Side-chain swaps in a nanobody against 5-hydroxyisourate hydrolase

The target is 5-hydroxyisourate hydrolase: MPVAGGRITTHVLDTSKGVPAAGVRIELFILHRDGEKENKMKVAESLTNADGRLDAPLLEGGKLEQAVYELQFNVEGYYAQRPFEELGQVLWTVVPIRFAVSDDASHYHIPLLIAPGGYSTYRGS

The starting nanobody, numbered sequentially rather than by an antibody scheme: QVQLVESGGGLVQAGGSLRLSCAASGSITNILFVGWYRQAPGKQRELVAAIILGRGPMYADSVKGRFTLSRDNAKNTVYLQMNSLKPEDTAVYYCNVFKDDLYWGQGTQVTVSS

Modelled complex:
Amino acid sequence: MPVAGGRITTHVLDTSKGVPAAGVRIELFILHRDGEKENKMKVAESLTNADGRLDAPLLEGGKLEQAVYELQFNVEGYYAQRPFEELGQVLWTVVPIRFAVSDDASHYHIPLLIAPGGYSTYRGS
Amino acid sequence: QVQLVESGGGLVQAGGSLRLSCAASGSITNILFVGWYRQAPGKQRELVAAIILGRGPMYADSVKGRFTLSRDNAKNTVYLQMNSLKPEDTAVYYCNVFKDDLYWGQGTQVTVSS
Repeated sequence: MPVAGGRITTHVLDTSKGVPAAGVRIELFILHRDGEKENKMKVAESLTNADGRLDAPLLEGGKLEQAVYELQFNVEGYYAQRPFEELGQVLWTVVPIRFAVSDDASHYHIPLLIAPGGYSTYRGS
Repeated sequence: QVQLVESGGGLVQAGGSLRLSCAASGSITNILFVGWYRQAPGKQRELVAAIILGRGPMYADSVKGRFTLSRDNAKNTVYLQMNSLKPEDTAVYYCNVFKDDLYWGQGTQVTVSS
């Protein structure tokens, strides 16, 4: 069997509570330049499950291209799901993570750690 | 699979010190997140201190300057040094590791008497 092409996956953790961040809406865009203009085209969207993961990679099956991509995490929507008593000021609304795919056969796992006061990302395994 | 065992809790007078240990069954190098959380009776669990890969230690405002998080990669152990303890630090303290998944210890009780 041929090996499936590269893929993009993520995992979202709420570090303020130490739990997976379930119900985070995620959009994935591919970027390209048209002359001096930068255009973004949405190529996938998903919602994190109870484990803070996606049920399927955002891209797979040969659809990954050598290109610049941007993940957009709707963390404001996640924080709005908190109980009424915990509702507070939200600083982060959409977290954009832009990254380059130089090997379209590779797995790009881009987790996001979120808290009301900050966020962090890295390339995972 | 990572297993975590916390130790070092106990009863201490206000102003005293304790050192909590979190021993891991596997390597803790290249772990994305290592944190200490605490939960007092009737309260929500809160982050106390953490190390995130590529960043230095971070602390909750309520413990900054009193608590120090460190790790010993050779022993696969994370430490929380707790100085100048206050009665409001009384809680069950939990070690948490995020590697390929979330792993929790069973917790260790810290009681600070006045």

All structures and outcomes here are a model's predictions, and none has been measured.

The first variant carries F98H and L102W, both in the binder's CDR3 loop. F98 rests against the target's H11, L13 and L113, and L102 against its L13, V19 and P20. Introduce the pair and what you get is a predicted decline in binding. The model cannot place this variant reliably, so its contacts are unknown. Histidine may be too polar for this largely hydrophobic patch, or tryptophan too bulky. The starting design remains the incumbent, the best so far and the base for the next variant.

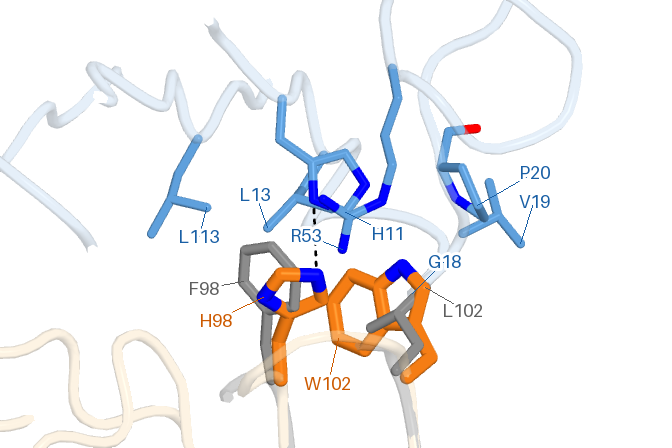
F98H and L102W near the target's H11, L13, V19, P20 and L113, with old side chains gray, new ones orange and target residues blue. The close-ups each come from a single predicted structure, whose polar contacts are dashed; a bond that most other predictions lack is treated as absent in the text.

Next come L32T, F33K, I52V and F98G. In CDR1, L32 lies against the target's L113 and Y122, and F33 against its T15 and L113. I52 in CDR2 grazes target S120, while F98 covers the patch around target L13. Against the incumbent, this set likely loses on binding. No dependable pose emerges. Removing three large hydrophobic side chains plausibly costs packing, though no single swap can be blamed.

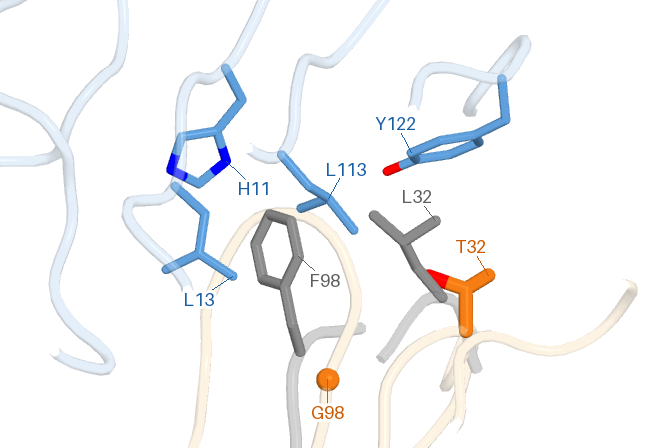
F98G and L32T, laid onto the earlier design's pose, beside target H11, L13, L113 and Y122.

M58Q changes a CDR2 residue that has no lasting contact with the target. When it is introduced, the complex is predicted to be weaker. The binding pose becomes uncertain, and the contacts do not explain why.

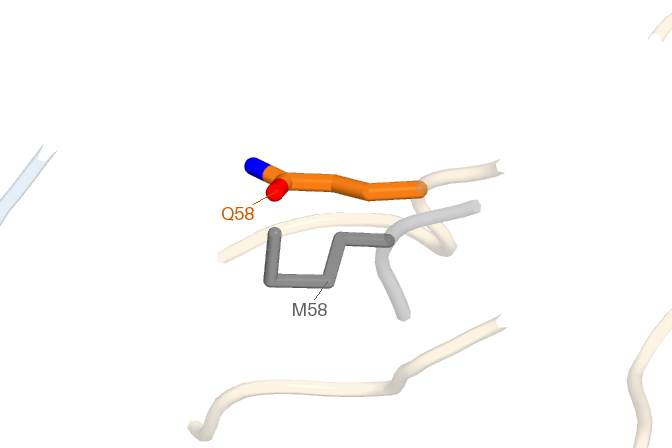
M58Q, with no target residue close enough to be drawn.

Another variant combines L32D, F33L, I52V and D101F. Between them, L32 and F33 touch the target's T15, L113 and Y122, while I52 brushes its S120 and D101, in CDR3, its R53. The short version: likely worse binding. There is no trustworthy pose to inspect. One possible cost is the aspartate at 32, since a charge must give up favorable contact with water to sit against leucine and a tyrosine ring.

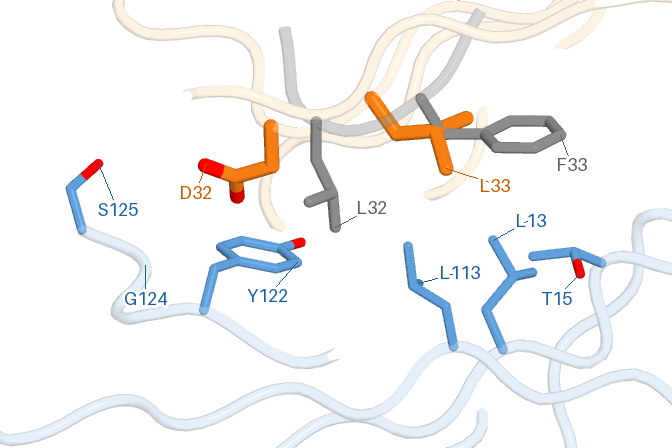
L32D and F33L near target L13, T15, L113 and Y122.

R55L and F98L put leucine into two loops. R55 in CDR2 only just reaches target Y119, whereas F98 sits against target H11, L13 and L113. The verdict is a binder likely looser than the incumbent, with no settled pose. Leucine keeps position 98 hydrophobic, so the patch may need the breadth of an aromatic ring, but this variant cannot separate the two swaps.

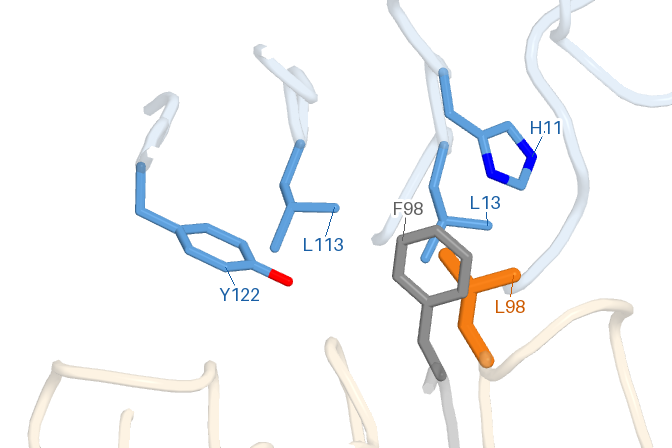
F98L beside target H11, L13, L113 and Y122.

Now take F33S, I52D, F98M and D101L. The two phenylalanines together cover the target's H11, L13, T15 and L113, while I52 and D101 lightly touch its S120 and R53, respectively. Introduce these swaps and the expected result is a decline in binding. The model offers no convincing placement. The loss of both rings is a reasonable suspect, as is the new charge at 52.

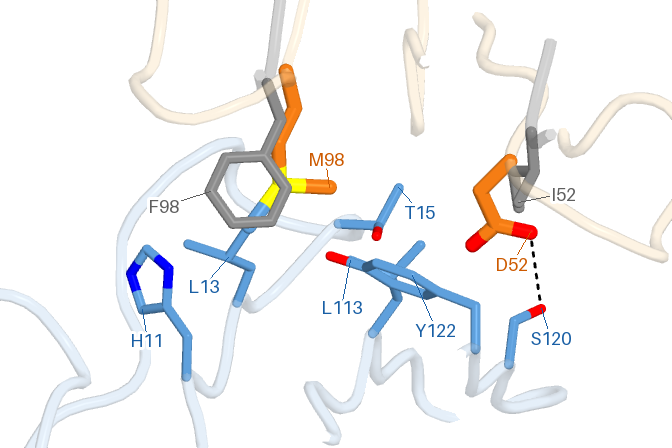
F98M and I52D among target H11, L13, L113 and S120.

The next variant makes I52T and L53I in CDR2, with D101E and L102F in CDR3. I52 skims target S120, L53 has no regular partner, D101 skims target R53, and L102 lies on target L13, V19 and P20. Against the incumbent, this combination likely wins on binding, and all four swaps carry forward.

F102 now rests on target L13, G18 and V19. T52 grazes target L113 and S120, while I53 and E101 make no persistent contact. Elsewhere, the binder's framework Q44 gains packing against target E86, and its L32 and F33 lose theirs against target L113. A broad ring at 102 may suit the exposed strand surface, but the credit belongs to the group.

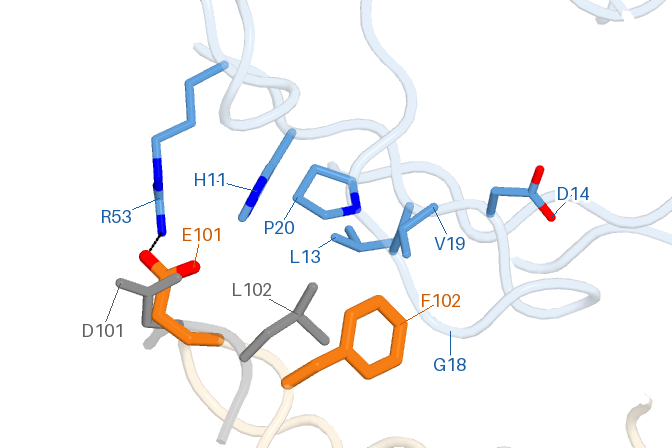
L102F and D101E near target L13, G18, V19, P20 and R53.

On this new incumbent come F33N, F98M, D100Q and F102H. F33 touches target T15, F98 and F102 cover the patch around target L13, and the backbone of D100 in CDR3 hydrogen-bonds to target R53. When these swaps are introduced, the modelled complex is far weaker, and its geometry is unresolved. Trading three phenylalanines for more polar or flexible residues probably strips away much of the hydrophobic contact, and the swap at 100 may add to the damage.

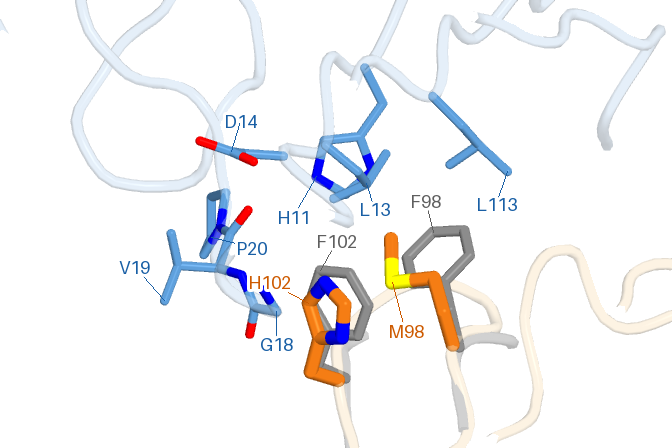
F102H and F98M, laid onto the earlier design's pose, beside target H11, L13, G18, V19 and L113.

L32F, F33N, R55M and D100Y span all three loops. L32 leans on target Y122 and F33 on target T15. R55 brushes target G118, Y119 and S120, and D100 makes its backbone bond to target R53. In short: likely much worse binding. Without a reliable pose the cause stays open, although this variant shares F33N and the loss of D100 with the previous one.

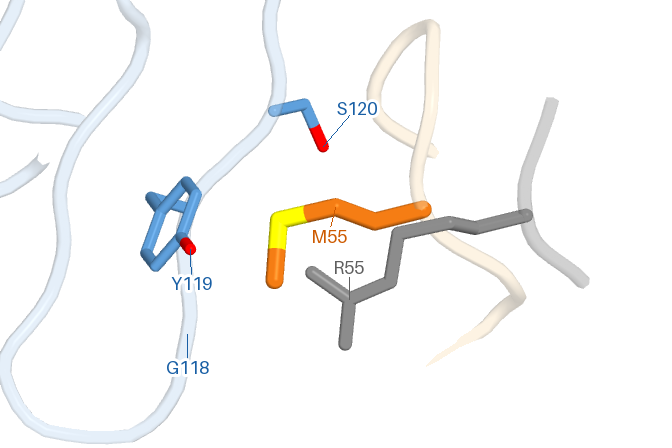
R55M, laid onto the earlier design's pose, beside target G118, Y119 and S120.

R55E reverses a charge at the edge of the target's G118 to S120 stretch, and F98H alters the ring lying on its H11, L13 and L113. The outcome is a binder likely far looser than the incumbent. The model finds no clear way to dock it. Both variants containing F98H have now fared badly, which suggests that a smaller, polar ring suits this patch poorly, though neither tests it alone.

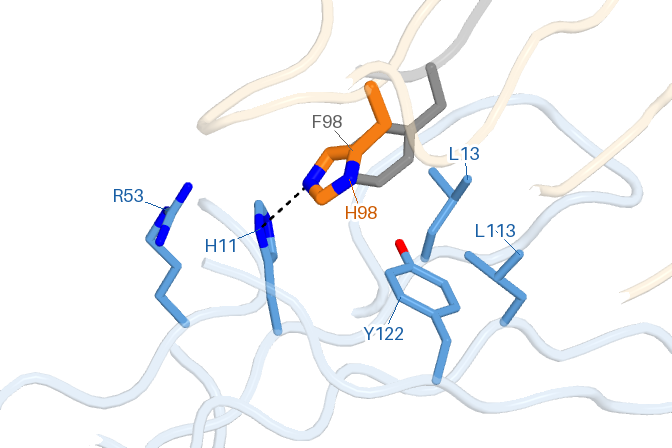
F98H near target H11, L13, R53 and L113.

D100Q now appears by itself, at the residue whose backbone bonds to target R53. Introduce it and you get a steep predicted decline in binding, with no credible pose. Glutamine has the same backbone atoms, so the side chain evidently matters too. The short, negative aspartate may hold the loop in shape, or be attracted to the target's positive arginine.

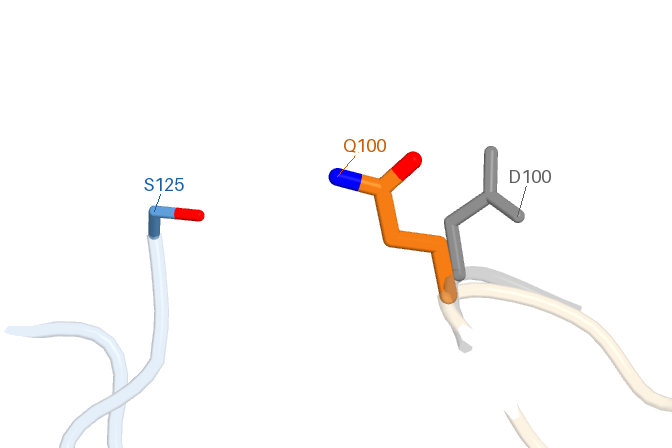
D100Q, with target S125 drawn.

L32P changes the CDR1 residue that leans on target Y122. Against the incumbent, it likely wins on binding, and it is kept. P32 meets the same tyrosine, so no new partner accounts for the gain. Proline restricts the backbone while offering a compact nonpolar ring, and it may hold the loop in a shape that fits the target.

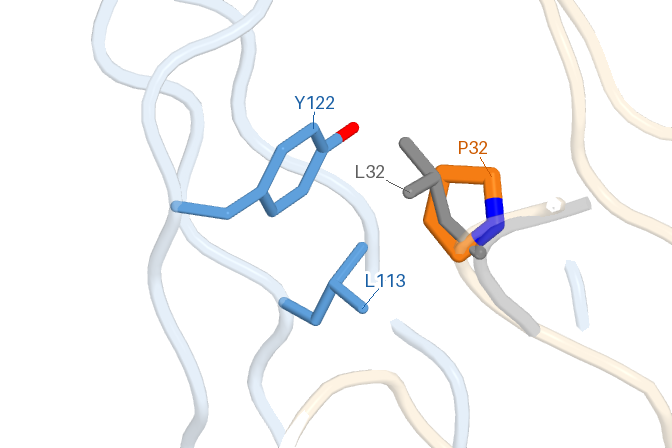
L32P beside target L113 and Y122.

N30G and R55L follow. N30 in CDR1 has no stable contact, and R55 is only in glancing reach of target G118 and S120. When both are introduced, the complex is predicted to be tighter, and this variant becomes the incumbent.

L55 settles against target S120, and the backbone of the binder's I53 gains a hydrogen bond to that serine, while Q44 gives up its packing against target E86. A shorter, uncharged residue at 55 may let CDR2 approach the target strand, though N30G could contribute. R55L also appeared in a losing variant with F98L, which now points suspicion at the swap at 98.

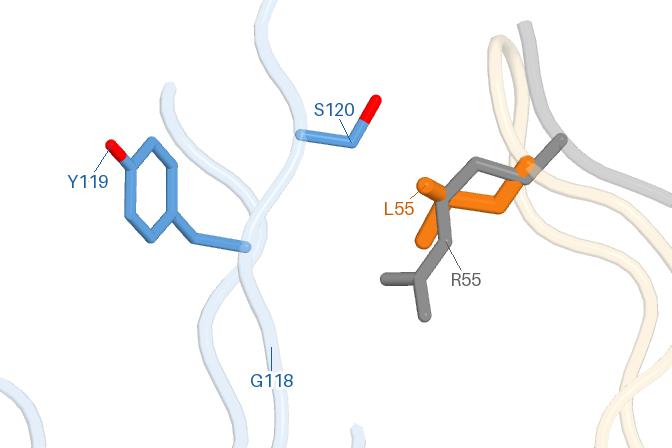
R55L beside target G118, Y119 and S120.

P57T replaces a CDR2 proline that makes no sustained contact with the target. The short version: likely better binding, so the swap joins the incumbent. T57 makes no sustained contact either. An effect on loop shape is conceivable, but the contacts leave the gain unexplained.

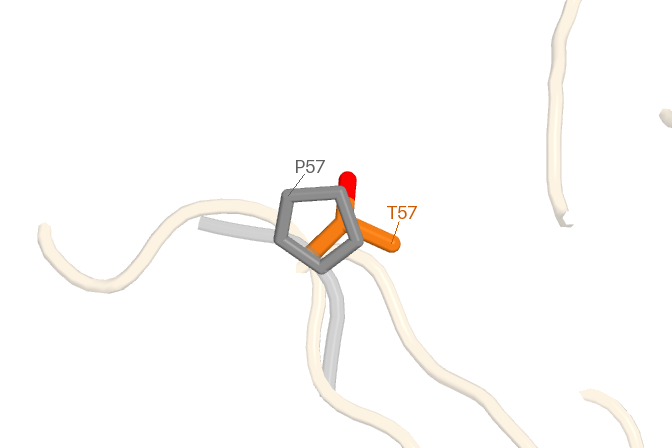
P57T, with no target residue near enough to be shown.

P32I puts a branched hydrophobic side chain where proline rests on target Y122. The result is a binder likely looser than the incumbent, so proline stays. I32 reaches both L113 and Y122 on the target, but the binder's F98 loses its packing against that same L113. The added contact may come at the expense of a more useful one, and the loop also loses proline's restraint.

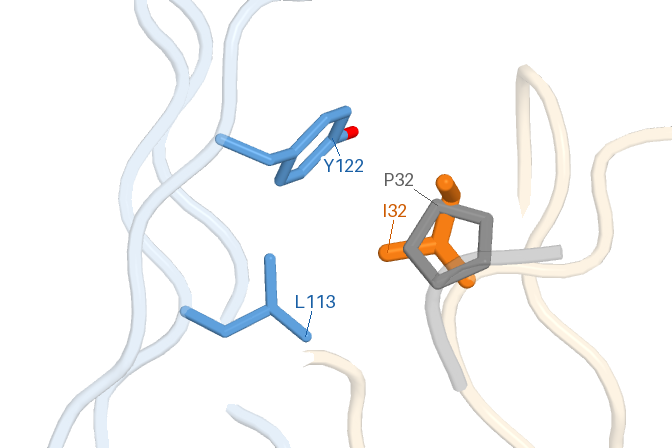
P32I beside target L113 and Y122.

The next set is T52S and G54E in CDR2, with N96L and D100I in CDR3. T52 grazes target L113 and S120, G54 grazes target S120, N96 has no consistent partner, and D100 bonds through its backbone to target R53. Introduce all four and what you get is a large predicted drop in binding. No firm pose is found. Losing D100 could be enough, given how D100Q fared, but the other swaps may also hurt.

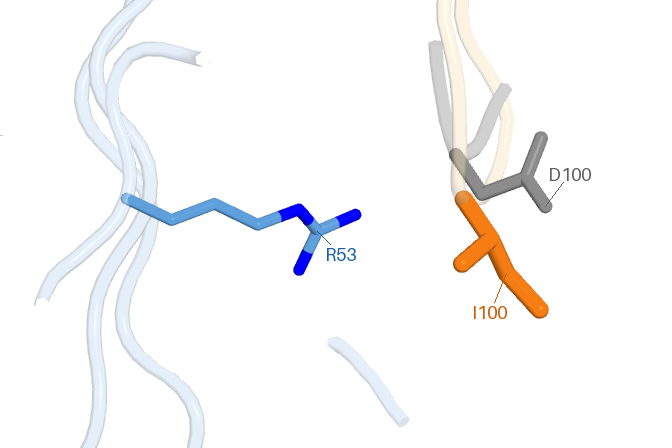
D100I beside target R53.

I53V trims one carbon from a CDR2 residue that lies against target Y122 and bonds through its backbone to target S120. Against the incumbent, it likely ties on binding, and isoleucine is retained. V53 keeps both interactions, suggesting that the extra carbon adds little here.

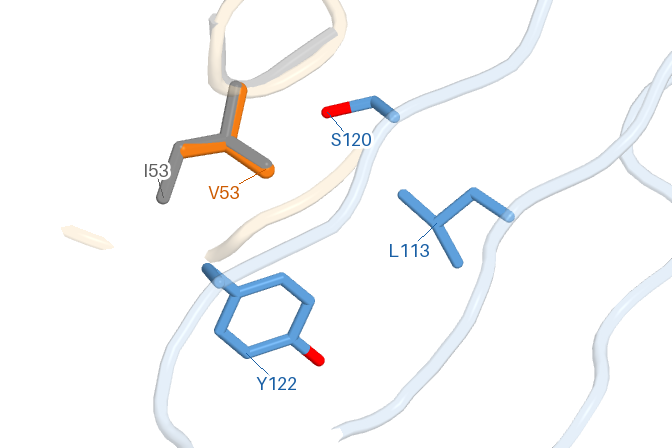
I53V near target L113, S120 and Y122.

P32G removes the proline ring that sits against target Y122. When it is introduced, the computed complex is far weaker. G32 makes only faint contact with target L113 and Y122. Glycine offers no side chain to pack and frees the backbone, so it probably loses both advantages of proline, whereas leucine and isoleucine at least supply the packing.

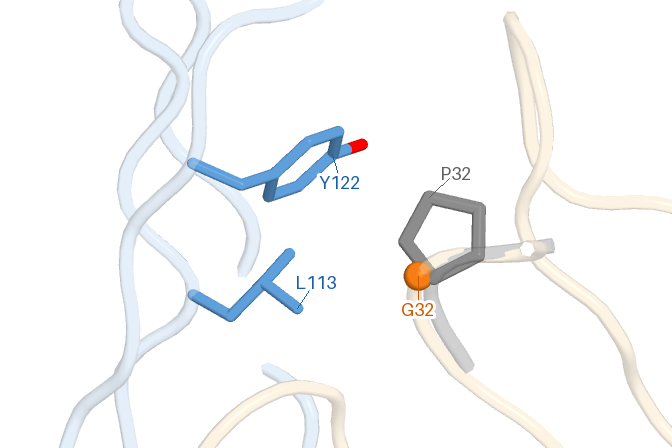
P32G beside target L113 and Y122.

The best design overall carries N30G, L32P, I52T, L53I, R55L, P57T, D101E and L102F. Its interface is modelled with confidence, and it is predicted to bind far better than the starting nanobody.

Its sequence: QVQLVESGGGLVQAGGSLRLSCAASGSITGIPFVGWYRQAPGKQRELVAAITIGLGTMYADSVKGRFTLSRDNAKNTVYLQMNSLKPEDTAVYYCNVFKDEFYWGQGTQVTVSS

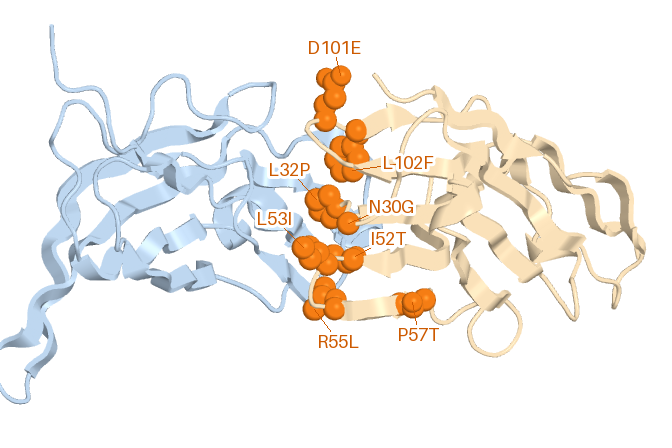
The whole final complex, with the target pale blue, the binder pale orange and the side chains that differ from the start as orange spheres.

The predictions favor a binder that covers the target's hydrophobic strand surface with phenylalanines. F98 lies on target H11, L13 and L113, F102 on target L13, T15, G18 and V19, and F33 on target T15. These positions change only in combinations, so their individual worth is inferred. The framework takes part too: Y37 and R45 hydrogen-bond to the backbone of target T15 and K17, respectively, and W104 rests on target G18, although no swap tests them.

Around that core, the predictions favor proline at 32 against target Y122 and aspartate at 100 beside target R53. Isoleucine or valine serves at 53, touching target Y122 while its backbone bonds to target S120. Leucine at 55, introduced together with glycine at 30, lies along target Y119 and S120. Away from direct contact, threonine is preferred to proline at 57, and methionine to glutamine at 58.

The swaps to avoid, by these predictions, are those that replace F33, F98 or D100, and those that put glycine or, less severely, isoleucine at 32.